# Mutating a minibinder against the arabinose operon regulatory protein

The target was the HTH araC/xylS-type domain of the arabinose operon regulatory protein from Escherichia coli.

Target sequence: REACQYISDHLADSNFDIASVAQHVCLSPSRLSHLFRQQLGISVLSWREDQRISQAKLLLSTTRMPIATVGRNVGFDDQLYFSRVFKKCTGASPSEFRAG

Starting binder sequence: MSKYYEALRVFAAASPRGAPSIKRAAKAGDEEAVRRALKSIDRDEFEEIIEKYERFARRVAREDPEAGEKVLRLLRKLRRVRSQ

All structures and binding changes here were predicted by computer, and none was measured.

Trial 1. Glu6Arg reversed a charge in binder helix 1, where the glutamate had rested against target Ser61. Predicted affinity was slightly higher, and this design became the template, the basis for further mutations. Arg6 hydrogen-bonded to the backbone of target Arg98 and Ala99. Arginine's reach and hydrogen-bond donors suit backbone carbonyls, though so small a gain was weak evidence that these bonds mattered.

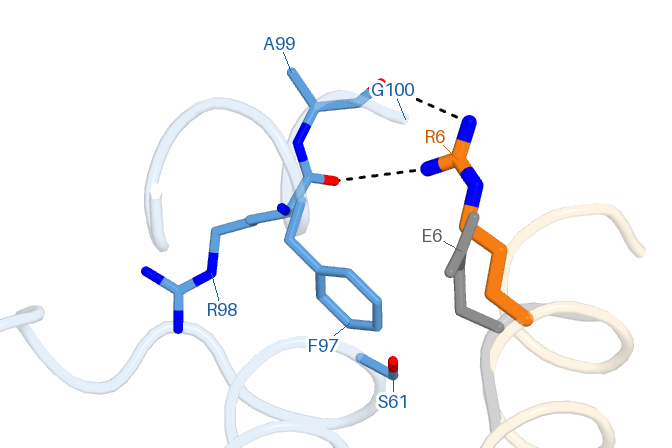
Glu6Arg, with the old side chain gray, the new one orange, and target Ser61, Arg98, Ala99 and neighbours blue. In every panel, a dashed line is a polar contact in that particular model; the text counts only contacts that most of the models share.

Trial 2. Ala14Ile enlarged a helix 1 residue that had no stable target contact. Computed binding was about the same, so the template stayed. Ile14 reached target Ser54, while binder Arg55 lost its salt bridge to target Asp9 and contacts along helix 1 shifted. The gains and losses may have cancelled.

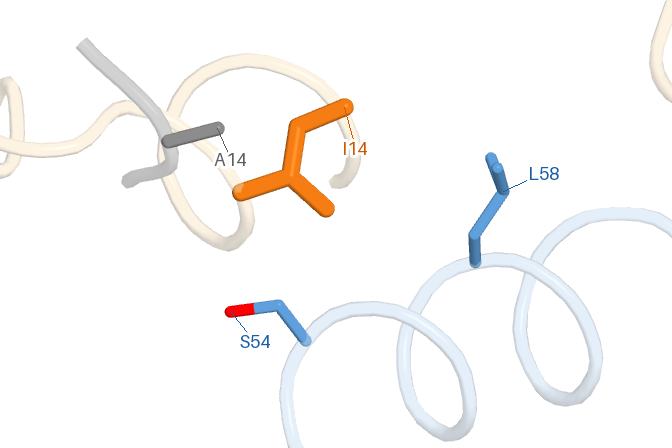
Ala14Ile beside target Ser54 and Leu58.

Trial 3. Arg6Gln + Ala7Leu + Val10Ala + Lys27Glu mainly altered helix 1. Arg6 had bonded to the target backbone, Ala7 had grazed target Ser61, and Val10 had lain against target Lys57 and Leu58; Lys27, in helix 2, had no lasting contact. Predicted affinity was lower, and the set was dropped. The binder could not be placed reliably, leaving the cause unresolved.

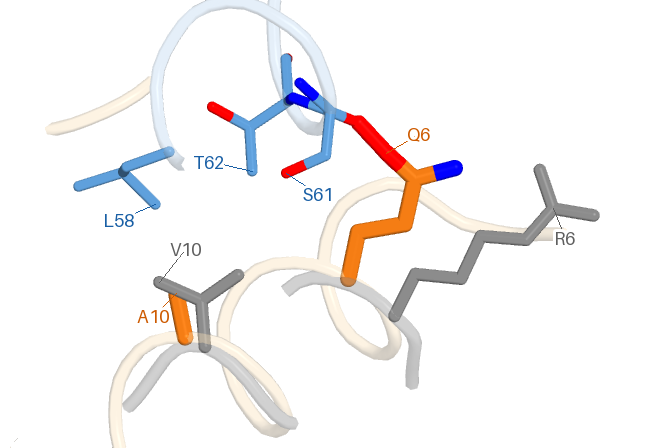
Arg6Gln and Val10Ala near target Leu58, Ser61 and Thr62, with the old binder overlaid on the new pose.

Trial 4. Ala7Ile + Val10Ala + Ile49Ala + Lys70Arg shortened the valine beside target Lys57 and Leu58. Ala7 and Lys70 had only brushed target Ser61 and Thr62, respectively, and Ile49 had no steady partner. Computed binding held level, and the template was kept. Ala10 still met target Leu58, suggesting that a small nonpolar residue could serve there. Arg70 reached target Thr63 but approached the like charge of target Arg64.

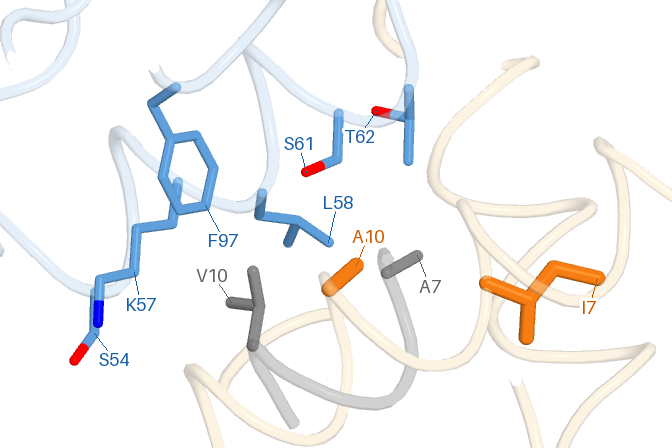
Val10Ala and Ala7Ile with target Lys57, Leu58 and Ser61.

Trial 5. Ala7Ser + Val10Phe + Tyr53Trp + Val60Asp changed the alanine near target Ser61 and much of the nonpolar interface. Binder Val10 and Tyr53 had touched target Leu58, and Val60 had touched target Leu59. Computed binding went down sharply, and the template stood. No dependable pose emerged. Larger rings may have crowded one leucine, or aspartate may have been costly to bury against the other.

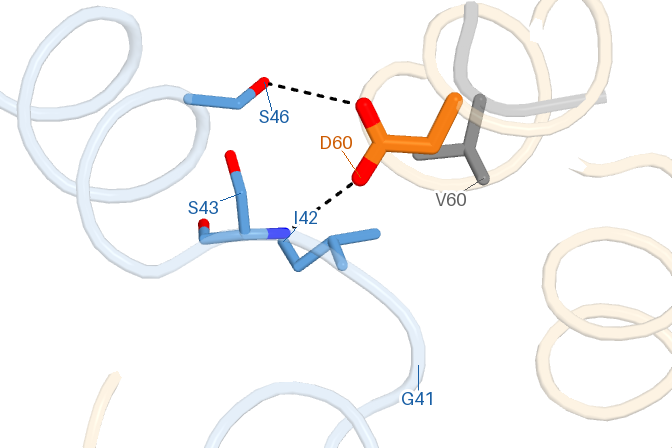
Val60Asp near target Gly41, Ile42, Ser43 and Ser46, with the old binder overlaid on the new pose.

Trial 6. Lys3Leu + Arg55Lys + Phe56His + Lys70Asp replaced lysines that had skimmed target Ser61 and Thr62, along with two helix 4 residues. Arg55 had paired with target Asp9, and Phe56 had nestled among target Gln55, Leu59 and Val74. Predicted affinity was far lower, and the set was discarded. The pose was uncertain. Histidine, being smaller and more polar, might have suited that hydrophobic patch poorly, but its effect was not isolated.

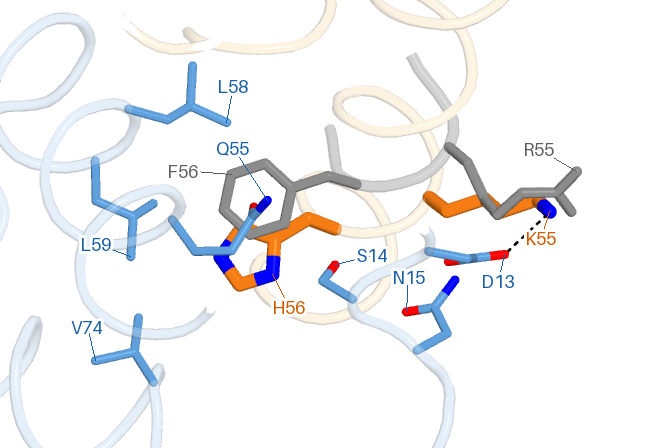
Phe56His and Arg55Lys with target Asp13, Gln55, Leu58, Leu59 and Val74.

Trial 7. Arg6Gln alone replaced the arginine bonded to the backbone of target Arg98 and Ala99. Predicted affinity was essentially unchanged, and the template kept arginine. Gln6 only grazed target Ser61, while binder Arg9 gained bonds to the backbone of target Phe97 and Gly100, perhaps compensating. This mutation by itself therefore did not account for trial 3.

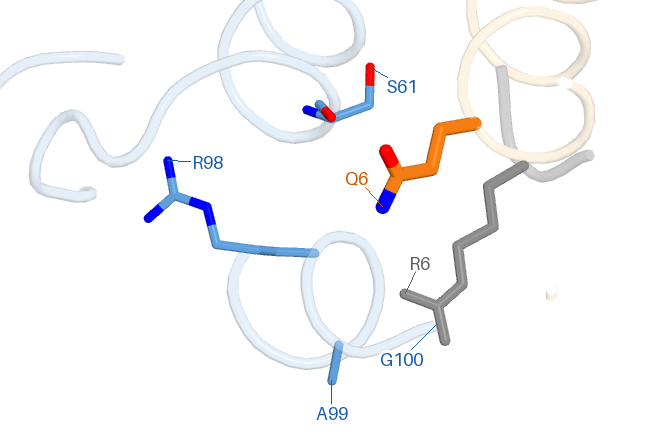
Arg6Gln with target Ser61, Arg98, Ala99 and Gly100.

Trial 8. Lys3Leu + Arg6Glu + Val10Arg + Phe56Ile changed the lysine near target Ser61, the backbone-bonding arginine, the valine on target Lys57 and Leu58, and the ring on target Gln55, Leu59 and Val74. Computed binding fell steeply, and nothing was carried forward. The model found no trustworthy pose. Positive charge beside target Lys57 and loss of the broad aromatic surface were both plausible causes.

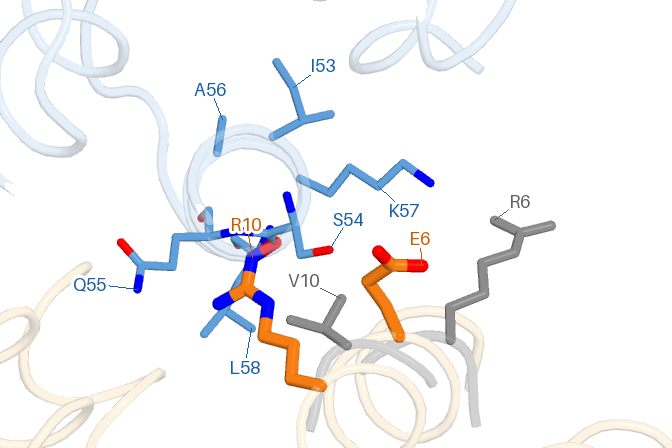
Val10Arg and Arg6Glu near target Ser54, Lys57 and Leu58, with the old binder overlaid on the new pose.

Trial 9. Arg6Gln + Ala7Leu + Val10Ala + Ile22Ala revisited the helix 1 residues facing target Lys57, Leu58, Ser61, Arg98 and Ala99, adding a helix 2 position with no regular contact. Predicted affinity came out lower than for the template, which was retained. The placement was too uncertain to interpret. The three mutations shared with trial 3 may have been unfavorable together, although Arg6Gln and Val10Ala had each been tolerated elsewhere.

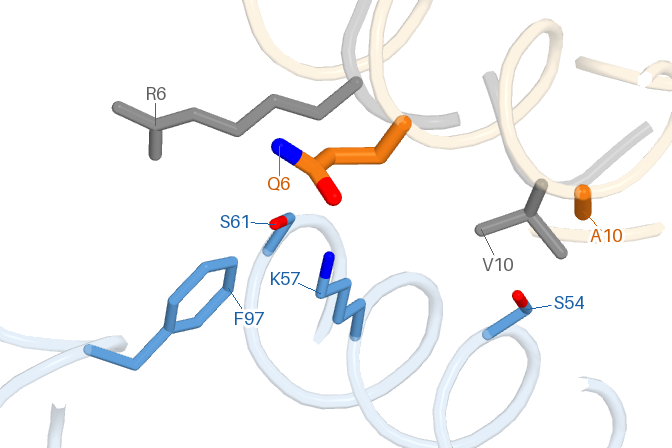
Arg6Gln and Val10Ala near target Ser54, Lys57, Ser61 and Phe97, with the old binder overlaid on the new pose.

Trial 10. Lys3Leu + Arg6Gln + Phe56Tyr + Val71Ile changed the helix 1 residues near target Ser61 and Arg98, added a hydroxyl to the ring facing target Leu59 and Val74, and enlarged the helix 5 valine on target Leu58. Computed binding went down, so the template remained. No reliable structure resulted. The hydroxyl or the extra bulk at binder position 71 may have disturbed a close fit.

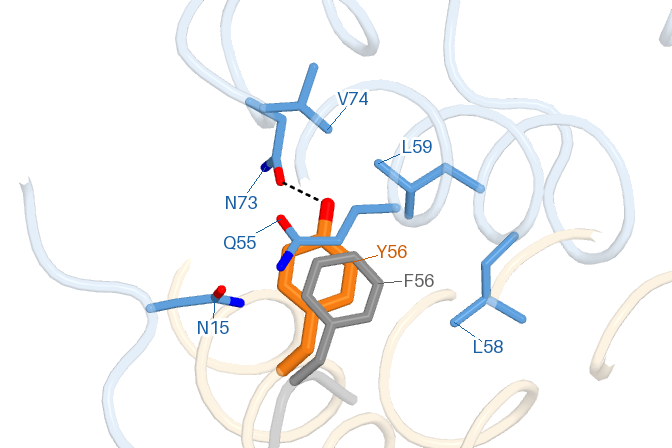
Phe56Tyr among target Gln55, Leu58, Leu59, Asn73 and Val74.

Trial 11. Lys3Leu + Arg6Glu + Ala7Val + Asp64Asn replaced the backbone-bonding arginine, two residues that had brushed target Ser61, and a loop aspartate lying against target Met65. There was little change in predicted affinity, and the template stayed. Leu3 and Val7 made no stable contact, Glu6 grazed target Ser61 and Thr62, and Asn64 still met target Met65. Tolerance of Lys3Leu and Arg6Glu here pointed to Val10Arg, Phe56Ile or both in trial 8.

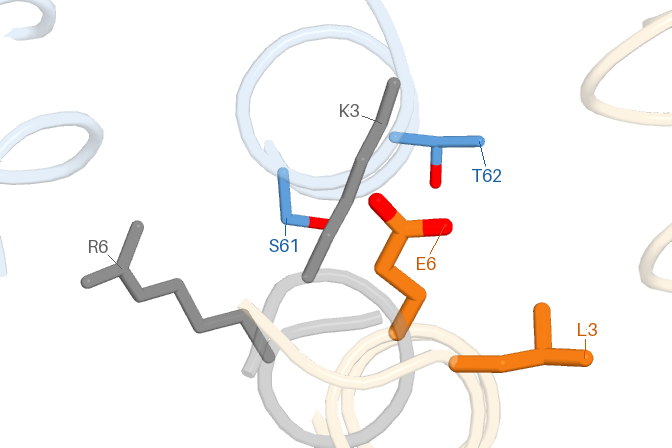
Arg6Glu and Lys3Leu near target Ser61 and Thr62, with the old binder overlaid on the new pose.

Trial 12. Ala14Ile + Lys70Arg + Leu74Met + Lys77Phe mostly altered helix 5. Lys70 had lightly touched target Thr62, Leu74 had skimmed target Leu58 and Thr62, and the other two had no steady contact. Predicted affinity was far higher, and all four mutations entered the template. Ile14 settled against target Leu58, Met74 against target Thr62, and Arg70 against target Thr62 and Thr63, despite nearby target Arg64. Phe77 found no lasting partner. Binder Arg9 also bonded to the backbone of target Phe97, and the backbone of binder Ala13 to target Ser54. Fuller packing around target Leu58 and Thr62 probably helped. Ala14Ile alone and a set containing Lys70Arg had been neutral, making flexible Met74 a candidate, but no single mutation could be credited.

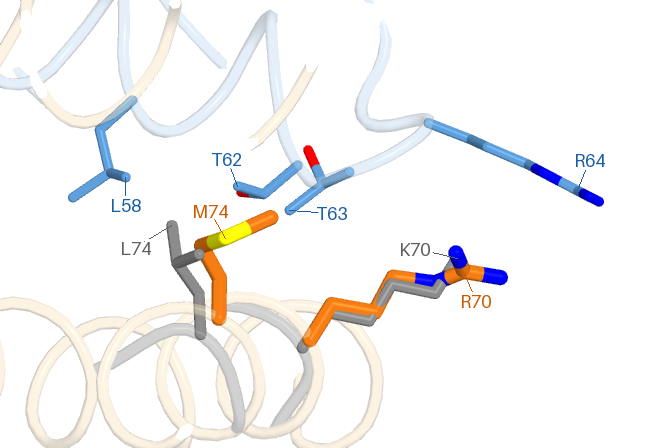
Lys70Arg and Leu74Met with target Leu58, Thr62, Thr63 and Arg64.

Trial 13. Leu78Ile moved the branch point of a helix 5 side chain that had no persistent target contact. Computed binding scarcely moved, and the template kept leucine. Ile78 likewise stayed off the interface. Binder Val10 shifted from target Leu58 to Thr62, among other rearrangements that apparently balanced out.

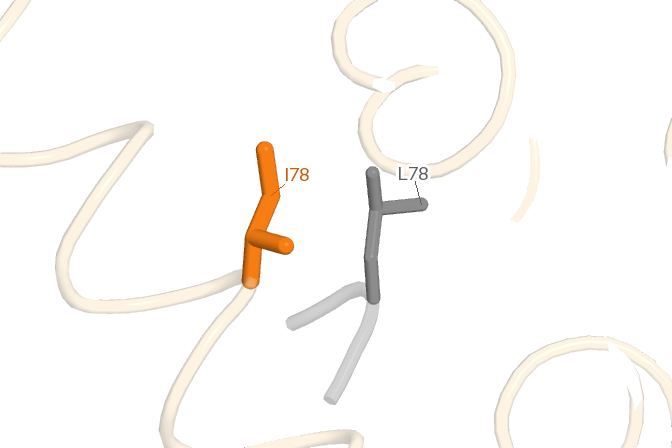
Leu78Ile, with no target residue near enough to draw.

Trial 14. Arg9Asn + Val10Ile + Asp64Leu + Met74Asn changed residues that had, respectively, bonded to target Phe97, rested on target Leu58, grazed target Met65 and pressed against target Thr62. Predicted affinity was much lower, and the set was dropped. The Asn9 backbone bonded to target Ser61, Ile10 and Asn74 met target Thr62, and Leu64 made only glancing contacts. Binder Ile14 and Val60 lost their hold on target Leu58 and Leu59. New hydrogen bonds along helix 1 apparently could not replace that hydrophobic packing.

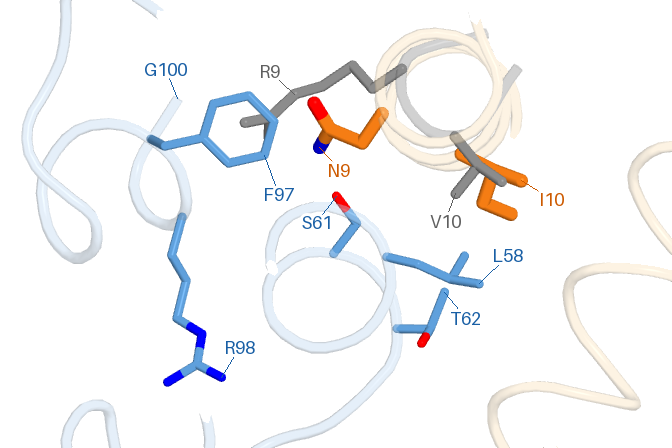
Val10Ile and Arg9Asn with target Leu58, Ser61, Thr62 and Phe97.

Trial 15. Val60Tyr put an aromatic ring in place of the helix 4 valine on target Leu59. Computed binding dropped a long way, and valine was retained. Tyr60 hydrogen-bonded to target Gln55 and touched target Leu59 and Asn73, but binder Lys52 lost its bond to target Gln51, binder Tyr53 left target Gln55, and binder Ala13 lost its bond to target Ser54. The ring probably displaced the binder, suggesting that this site needed a compact side chain.

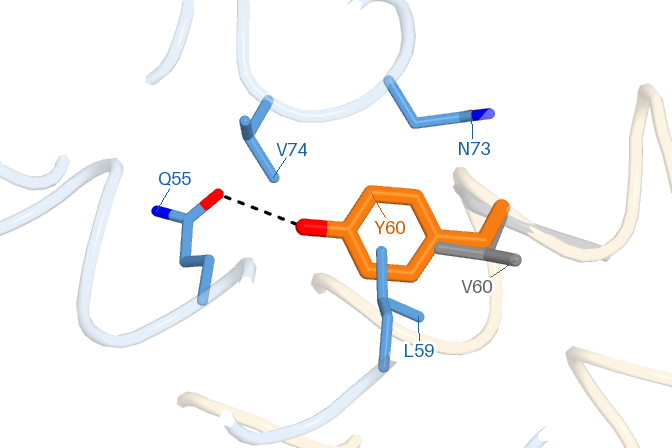
Val60Tyr near target Gln55, Leu59, Asn73 and Val74, with the old binder overlaid on the new pose.

Trial 16. Arg6Gln + Ile14Gln + Arg17Ile + Phe56Tyr spanned three helices. In this template, Arg6 had touched target Ser61, Ile14 target Leu58, and Phe56 target Gln55, Leu58 and Leu59; Arg17 had no stable partner. The result was far lower predicted affinity, and the template stood. Gln14 traded the leucine contact for a hydrogen bond to target Ser54, while Tyr56 kept the ring's contacts and bonded to target Asn73. Binder Ala13 lost its contacts with target Ser54 and Lys57. The new polar groups may have pulled the interface out of register. Both sets containing Phe56Tyr had now lowered computed binding, though neither isolated it.

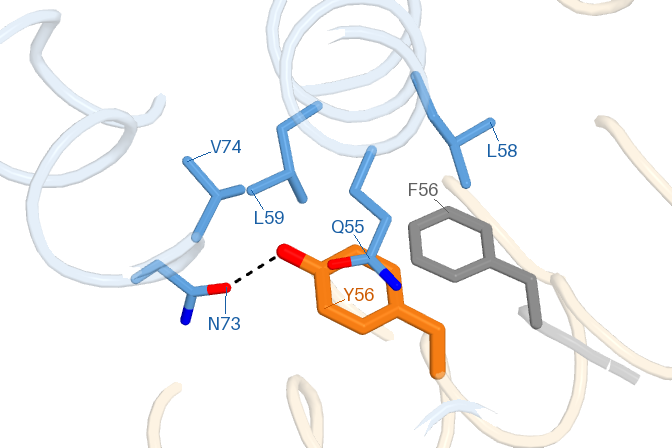
Phe56Tyr beside target Gln55, Leu58, Leu59 and Asn73.

Trial 17. Ser2Asn + Ala7Leu + Ile22Ala + Val34Ala changed residues in the binder's opening loop and helices 1 to 3, none in steady contact with the target. Computed binding went up slightly, and the variant became the template. The new residues also stayed clear, so contacts did not explain the gain. Ala7Leu, present in trials 3 and 9, was evidently tolerated in this setting.

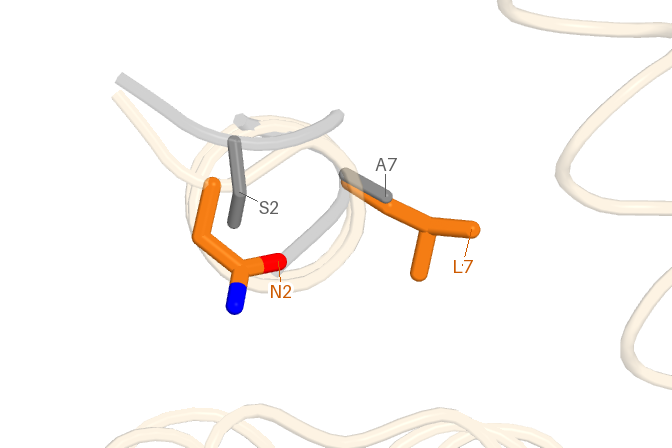
Ser2Asn and Ala7Leu, with no target residue close enough to show.

Trial 18. Ala13His + Tyr53Ser + Arg55Leu + Arg59His altered helices 1 and 4. Ala13 had met target Ser54 and Lys57, Tyr53 had covered target Gln55 and Leu58, and both arginines had formed salt bridges with target Asp9. Predicted affinity was far lower, and the template was kept. His13 lay against target Lys57 and Phe97, Ser53 hardly reached target Leu58, Leu55 grazed target Asp9, and His59 touched target Ala12. Losing the salt bridges and aromatic packing probably contributed, in unknown proportions.

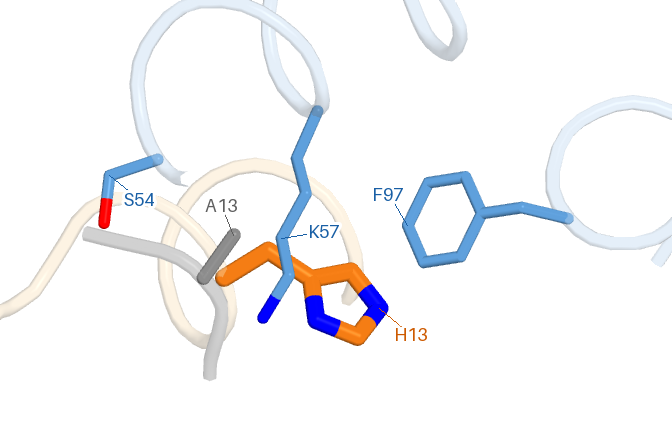
Ala13His with target Ser54, Lys57 and Phe97.

The best design came from trial 17 and carried Ser2Asn + Glu6Arg + Ala7Leu + Ala14Ile + Ile22Ala + Val34Ala + Lys70Arg + Leu74Met + Lys77Phe. Its predicted affinity was far higher than that of the starting binder, and its interface was modelled with moderate confidence.

Final binder sequence: MNKYYRLLRVFAAISPRGAPSAKRAAKAGDEEAARRALKSIDRDEFEEIIEKYERFARRVAREDPEAGERVLRMLRFLRRVRSQ

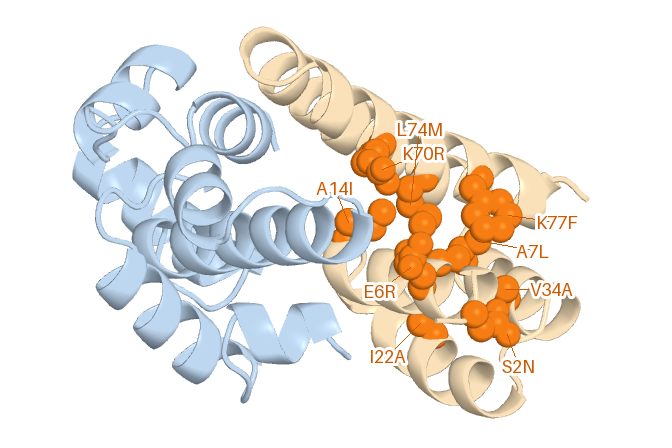
The whole final complex, with the target pale blue, the binder pale orange, and side chains differing from the start as orange spheres.

Against this target, the predictions favored closely fitted, largely nonpolar cover over target Leu58 and Leu59. The binder supplied it through aromatic Tyr53 and Phe56 and aliphatic Val10, Ile14, Val60 and Val71. The largest computed gain came with a set that also laid the long side chains of binder Arg70 and Met74 over the region of target Thr62 and Thr63.

Around that core, the favored design used polar contacts. Positively charged binder Arg55 and Arg59 paired with target Asp9, binder Lys52 bonded to target Gln51, and binder Arg9 to the backbone of target Phe97. The backbone of small binder Ala13 bonded to target Ser54. Binder positions 3, 6, 7 and 78 appeared more permissive.

The predictions argued most directly against a bulky tyrosine at binder position 60. Less certainly, because the mutations came in sets, they disfavored replacing binder Phe56, putting charged or polar residues at positions 10, 14, 60 or 74, and removing the helix 4 tyrosine and salt bridges. Extra hydrogen bonds did not rescue computed binding when the existing packing was disrupted.